A minibinder against an ApeA N-terminal domain-containing protein

The surface covered by the binder on this ApeA N-terminal domain-containing protein from Actinomycetes is mostly helical and largely nonpolar. It runs along the helix that begins the target sequence and takes in aliphatic and aromatic side chains from later segments, with a few polar groups among them.

Target sequence: MISTLILAQGAAEGYVNWVFLQAGLTPNGTWIDRWSGLRNAARALGRDDRFGLPQEHRKFFNELNAWRNYLLHGDEKARKALHEALEAQGRTDLASEIDILDSAYATSVMTRVESAFRWAEQHSGVQAPFLNGAWVALDEI

Starting binder, 65 residues: MKEEFLKAIKETKELSEKLGLEKLYYPFGLKSLHDFIMSDDPEEKKEVLNFVIFVRDLLEKEVSQ

Co-folded model of the target and the binder:
Amino acid sequence: MISTLILAQGAAEGYVNWVFLQAGLTPNGTWIDRWSGLRNAARALGRDDRFGLPQEHRKFFNELNAWRNYLLHGDEKARKALHEALEAQGRTDLASEIDILDSAYATSVMTRVESAFRWAEQHSGVQAPFLNGAWVALDEI
Amino acid sequence: MKEEFLKAIKETKELSEKLGLEKLYYPFGLKSLHDFIMSDDPEEKKEVLNFVIFVRDLLEKEVSQ
């Protein structure tokens, strides 16, 4: 379950970096900044640039970022920041942050990653590498 | 260090598949591979390798539970 959170953040960062690279742009800023600026990469690829990052995805990425910081650092400041991010998502009254780490939450994380990737595929035209045989090339390396 | 990296990537891929996390692993693995191969700085390569190893160790712990 902890690996799901770490991999979800890594997947989201990896995909948005890939979009920027396909657009001929350097992936600058934080990984969430790159998601917020996805329209710049989409515009460089010749797409409509009027779409901003949906707030539900931004909130989800903030949640993932808070989890990653807490899991890597483990200090009280990071724990409080995680609880604030979870409360912003409507998860209140947590005695411990680990109490929400169950299969339903893991499924929710997977679903929200896929939802964000589908949105970005639609607006950038860059296919997310997890949904097809795009990884065949990686296996051949 | 390239051999060690490719081994860690393969191990992490296999462990992710056992846990049903391949959809998340593939974009993560692609980023890791790109960052490792495209860097000219051995310290950056080592940081990428160490993170993949960290993820591998996390996955191994979860597979064993």
């Amino acid at each position: 379950m902890i690996s799901t959170l770490i991999l979800a953040q890594g997947a989201a960062e990896g995909y948005v970096n890939w979009v920027f690279l396909q657009a001929g742009l350097t992936p600058n800023g934080t990984w969430i900044d790159r998601w917020s600026g996805l329209r710049n990469a989409a515009r460089a690829l010749g797409r409509d640039d009027r779409f901003g990052l949906p707030q539900e995805h931004r909130k989800f990425f903030n949640e993932l970022n808070a989890w990653r910081n807490y899991l890597l650092h483990g200090d009280e400041k990071a724990r409080k920041a995680l609880h604030e991010a979870l409360e912003a998502q409507g998860r209140t009254d947590l005695a411990s942050e680990i109490d929400i780490l169950d299969s339903a939450y893991a499924t929710s994380v997977m679903t929200r990653v896929e939802s964000a990737f589908r949105w970005a595929e639609q607006h950038s035209g860059v296919q997310a590498p997890f949904l097809n045989g795009a990884w065949v090339a990686l296996d051949e390396i | 260090m390239k051999e060690e990296f490719l081994k860690a990537i393969k191990e992490t891929k296999e462990l992710s598949e056992k846990l049903g996390l391949e959809k998340l692993y593939y974009p993560f693995g692609l980023k890791s591979l790109h960052d490792f191969i495209m860097s000219d700085d051995p310290e950056e390569k080592k940081e990428v390798l160490n993170f993949v190893i960290f993820v591998r160790d996390l996955l191994e712990k979860e597979v064993s539970q």

In the starting complex, the binder's second helix lies across target residues L7, A11, W18, M110, F130 and W135, while its third helix covers the target's first few residues and L72. All structures and binding changes described here are computed predictions, not experimental observations. Each mutant carries one swap, made in the best design so far and compared with it, and a swap is carried forward only where this is stated.

The complex formed by the target and the binder bearing G29I is likely much looser than the starting complex. G29, in the binder's second helix, only grazes target W135, and with isoleucine there the binder cannot be placed with confidence. A branched side chain may simply have no room where glycine sits, although there is no reliable structure to confirm this.

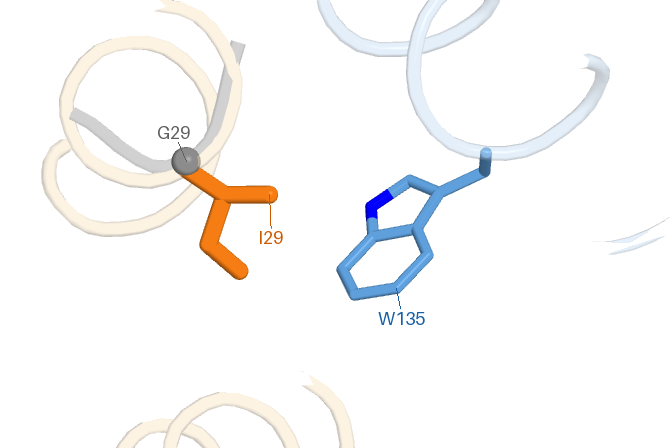
The G29I swap beside target W135, with the old side chain in gray, the new one in orange and target residues in blue. In every panel, a dashed line is a polar contact in that particular model; the text goes by what most predictions agree on, which may be fewer bonds.

For K31H, the predicted consequence is a loss in binding. The lysine, in the second helix, rests against target E13 and G14. Histidine keeps both contacts and adds hydrogen bonds to target E13 and N17, while binder Y26 loses contact with target F130. Hydrogen bonds at an interface replace bonds to water, so the new ones may bring too little to offset the lost packing and positive charge.

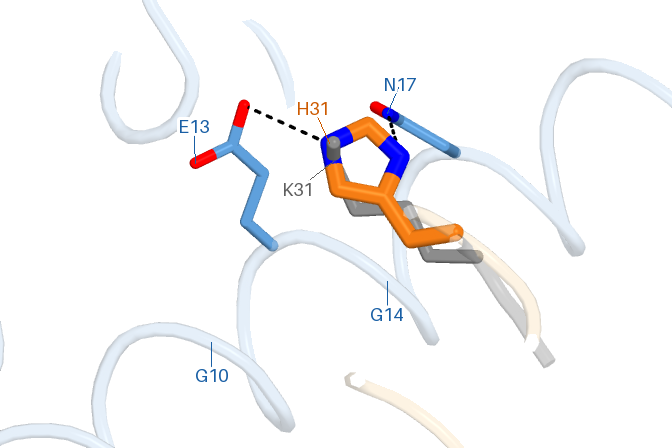
The K31H swap with target G10, E13, G14 and N17.

The S16Y swap is predicted to reduce affinity sharply. S16 lies in the binder's first helix, in glancing contact with target L7, and the tyrosine mutant has no reliably modelled position on the target. One reading is that the large ring crowds either the target or the binder's own helices. A residue that makes little contact does not necessarily have space around it.

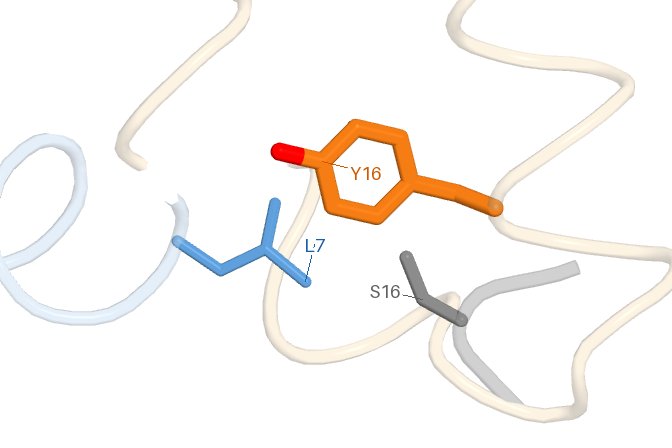
The S16Y swap next to target L7.

With L58M, computed binding moves downward. In the third helix, the leucine lies against target I2 and S3, whereas methionine holds only I2. Elsewhere, binder P27 gains contact with target W135, and binder K31 forms a salt bridge with target E13. These additions apparently do not make up for the fit of the branched, less flexible leucine.

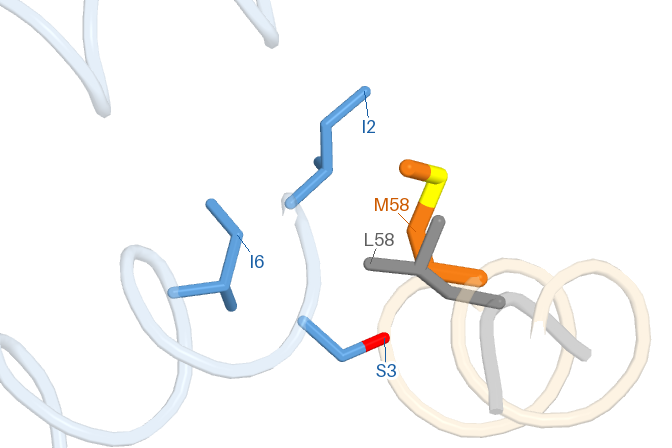
The L58M swap with target I2, S3 and I6.

The K23M mutant is expected to bind more tightly than the best design so far. Lysine at this second-helix position touches only target F130. Methionine keeps that contact and also reaches target M110, V113, E114 and L131. Its flexible, uncharged side chain probably settles into this mostly nonpolar patch without the cost of burying a charge. K23M is carried forward.

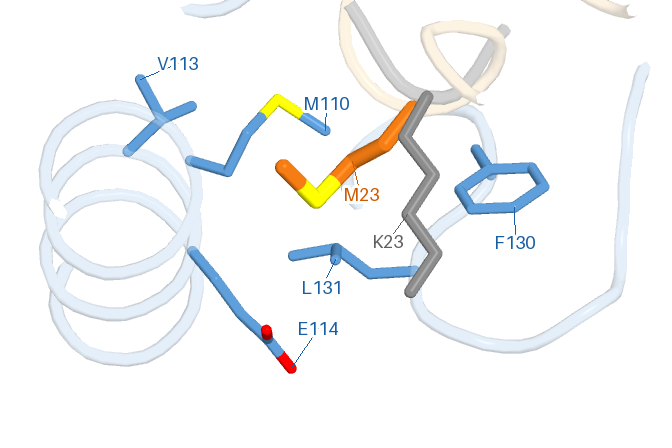
The K23M swap with target M110, V113, E114, F130 and L131.

With L24A, the complex is likely far looser than that of the best design so far, which now contains M23. Binder L24 reaches from the second helix to target T4, L7, A8, A11, M110 and V113. Alanine retains only L7 and M110, and binder P27 also parts from target P129. Shortening the side chain presumably leaves a hydrophobic pocket underfilled.

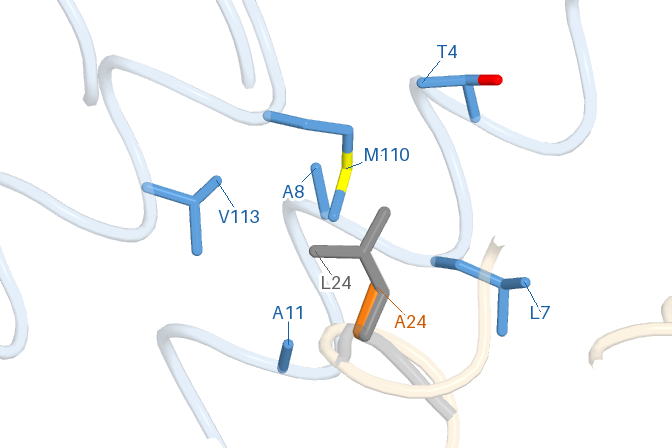
The L24A swap among target T4, L7, A8, A11, M110 and V113.

E22D makes no appreciable difference to predicted binding. The glutamate, in the second helix, leans on target F130, while the shorter aspartate has no lasting contact with the target. Binder M23 also loses its contact with target M110. Neither contact seems decisive in this setting, and E22 stays.

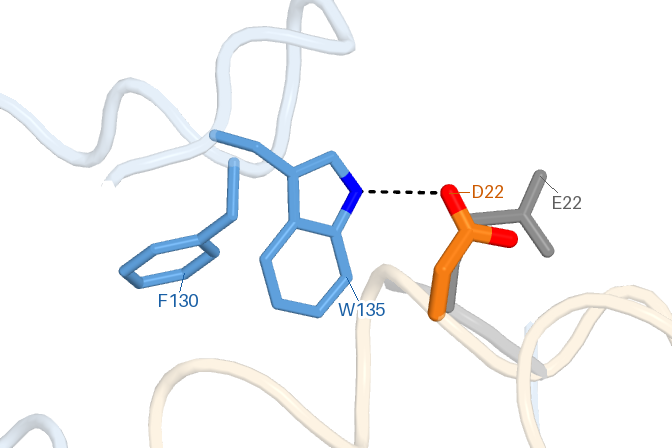
The E22D swap near target F130 and W135.

The L21H swap in the binder's second helix greatly reduces modelled affinity. Leucine spans target L7 and M110, but histidine touches L7 alone. Both partners are nonpolar, and a polar ring is probably a poor substitute for an aliphatic side chain between them.

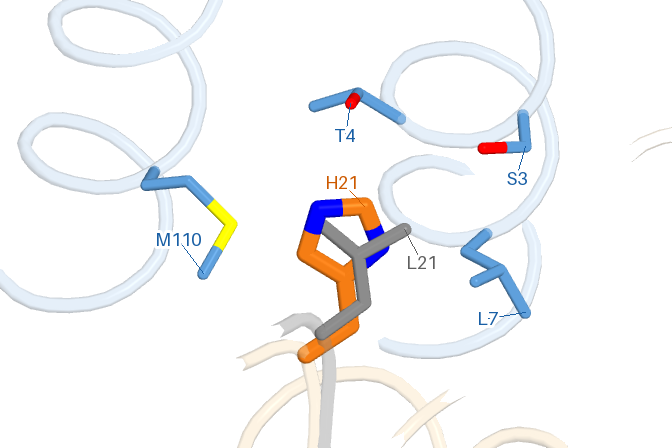
The binder's L21H swap with target S3, T4, L7 and M110.

For L30I, the predicted direction of binding is downward. Leucine at this second-helix position contacts target W18 and I141, whereas isoleucine contacts target P129 and L138. The two side chains are equal in size and similarly hydrophobic, so shape is the likely cause: branching nearer the backbone appears to direct the side chain away from the broad tryptophan ring.

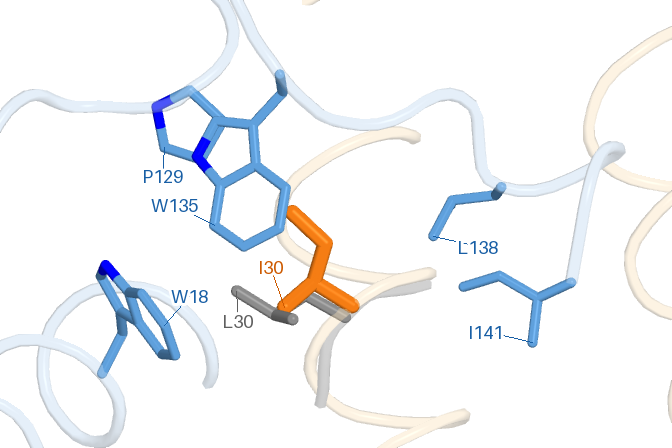
The L30I swap with target W18, P129, W135, L138 and I141.

The binder's L21F mutant is expected to bind much less tightly than the best design so far. Phenylalanine touches target L7 and M110, just as leucine does. Farther away, binder L30 gains target P129, and binder E62 no longer packs against target S3. The local contacts do not explain so large a loss, but together with L21H the result suggests that flat rings fit this site poorly, whether polar or not.

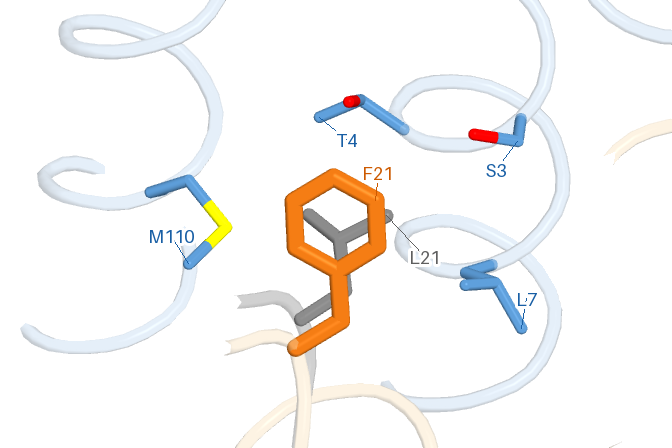
The binder's L21F swap with target S3, T4, L7 and M110.

The binder bearing F54S likely forms a looser complex than the best design so far. F54 extends from the third helix to target L72, and serine makes no persistent contact in its place. The loss probably reflects the removal of a nonpolar cover for that leucine.

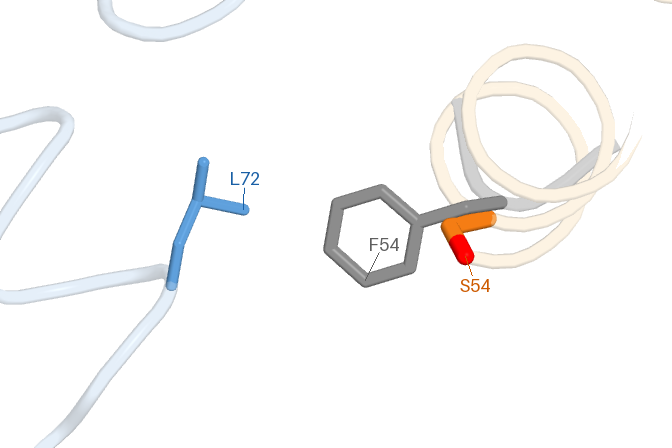
The F54S swap beside target L72.

For M23H, the computed consequence is a large loss in binding. Histidine keeps target M110 and F130 but gives up V113, E114 and L131. New contacts elsewhere do not compensate: binder L30 meets target L138, binder L58 meets target I6, and binder K31 forms a salt bridge with target E13. Like lysine, histidine is more polar than methionine and covers less of the patch, which may explain why both fare worse.

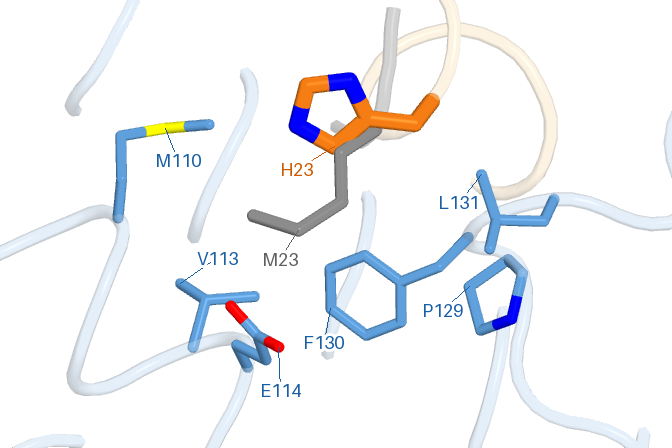
The M23H swap with target M110, V113, E114, P129, F130 and L131.

The K31Y swap is predicted to reduce affinity severely. Tyrosine keeps target G14 but leaves E13 for Y15 and W18. Binder L30 loses target W18 and binder L24 loses target A11, although binder P27 and L58 gain target F130 and I6, respectively. The ring may compete with L30 for the tryptophan. Both swaps at position 31 suggest that a slender, positive side chain better suits the area around target E13.

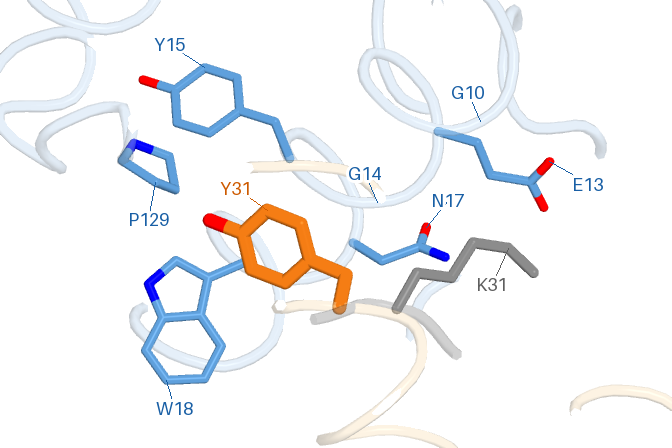
The K31Y swap with nearby target residues, including E13, G14, Y15 and W18.

With I37K, predicted binding moves upward. The isoleucine, late in the second helix, has no stable contact with the target, while lysine reaches I141, the last residue of the target sequence. Lysine's long hydrocarbon stem can lie against a nonpolar side chain while its charged tip stays in water, which may suit this edge of the interface. I37K joins K23M in the best design so far.

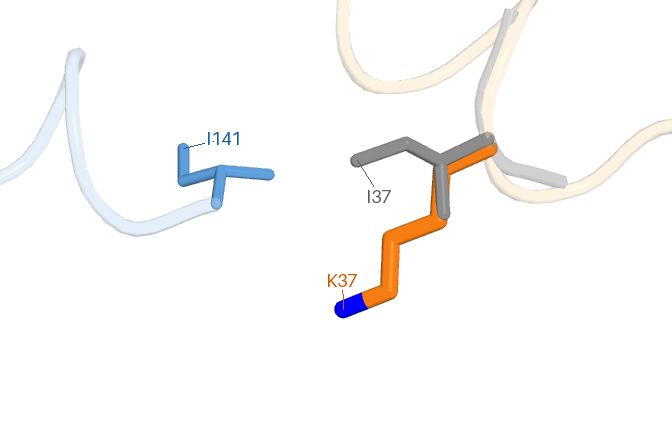
The I37K swap beside target I141.

The P27G mutant is expected to bind far less tightly than this updated design. The proline, in the second helix, nestles against target A11, F130 and W135. Glycine merely brushes target G10, A11, G14 and P129, and a new contact between binder L21 and target T4 does not rescue it. Removing the ring probably costs both close packing and backbone rigidity.

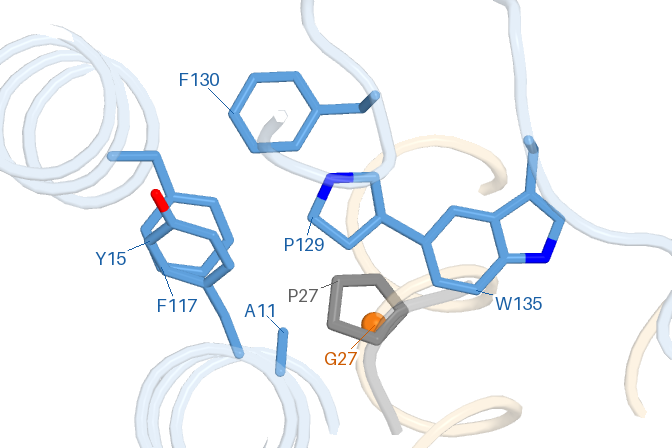
The P27G swap with target A11, Y15, F117, P129, F130 and W135.

The complex formed with L33S is likely about as tight as that of the best design so far. Leucine at this second-helix position touches target L138, and serine touches target I141 instead, while binder F51 loses target L72. So marked a change in chemistry with so little effect suggests a tolerant, peripheral position. L33 is retained.

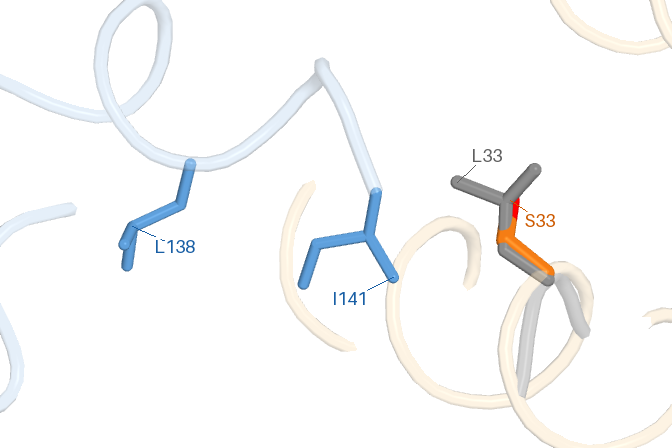
The L33S swap with target L138 and I141.

For E62K, the modelled result is a large loss in binding. From the third helix, the glutamate rests against target S3 and hydrogen-bonds to both its backbone and its side chain. Lysine makes only faint contact with target M1 and S3. The start of a helix offers free backbone NH groups and a partial positive charge, so it plausibly welcomes a carboxylate and disfavors lysine, whose charged tip cannot accept those bonds.

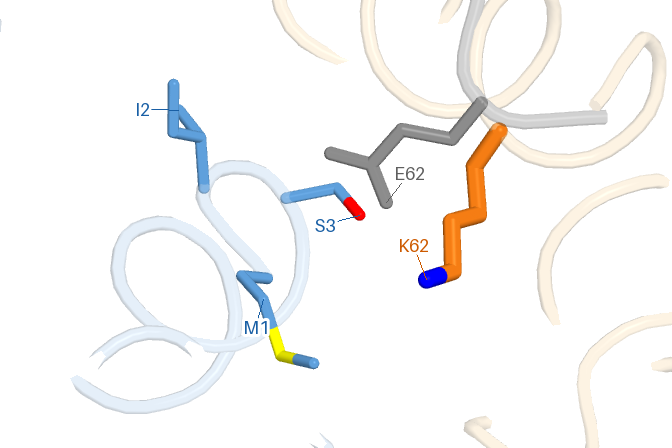
The E62K swap with target M1, I2 and S3.

The best design overall carries K23M and I37K. It is predicted to bind far better than the starting design, and its interface is modelled with confidence.

Final binder sequence: MKEEFLKAIKETKELSEKLGLEMLYYPFGLKSLHDFKMSDDPEEKKEVLNFVIFVRDLLEKEVSQ

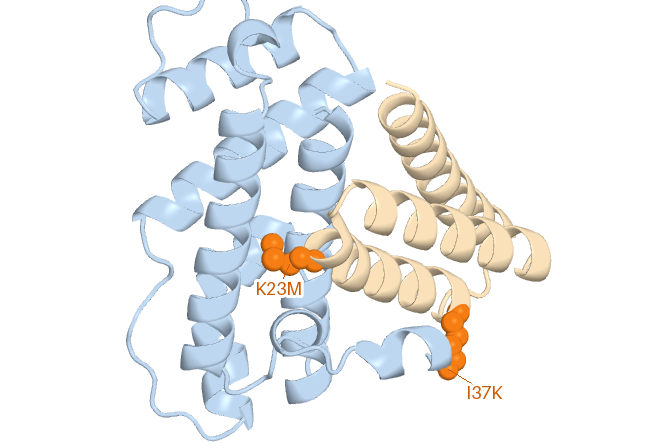
The whole final complex, with the target in pale blue, the binder in pale orange and the changed side chains, M23 and K37, as orange spheres.

The predictions favor a binder whose second helix presents closely fitted nonpolar side chains. Leucines at binder positions 21 and 24 cover the area around target L7 and M110, and methionine at 23 spreads across the patch between target M110 and F130. Proline at 27 fits against target A11, F130 and W135, and leucine at 30 meets target W18. Lysine is the preferred residue of those tried at binder position 31, beside target E13, and at 37, beside target I141. On the third helix, the predictions favor phenylalanine at 54 against target L72, leucine at 58 against target I2 and S3, and glutamate at 62 to accept hydrogen bonds from target S3.

In the binder, the same predictions argue against bulky replacements for S16 and G29, rings at 21 and 31, histidine at 23, trimming the side chains at 24, 27 and 54, and reversing the charge at 62. Positions 22 and 33 tolerate the one swap tried at each. At 30 and 58, even a similar hydrophobic residue lowers predicted binding, so this surface appears to ask for matching shape as well as nonpolar character.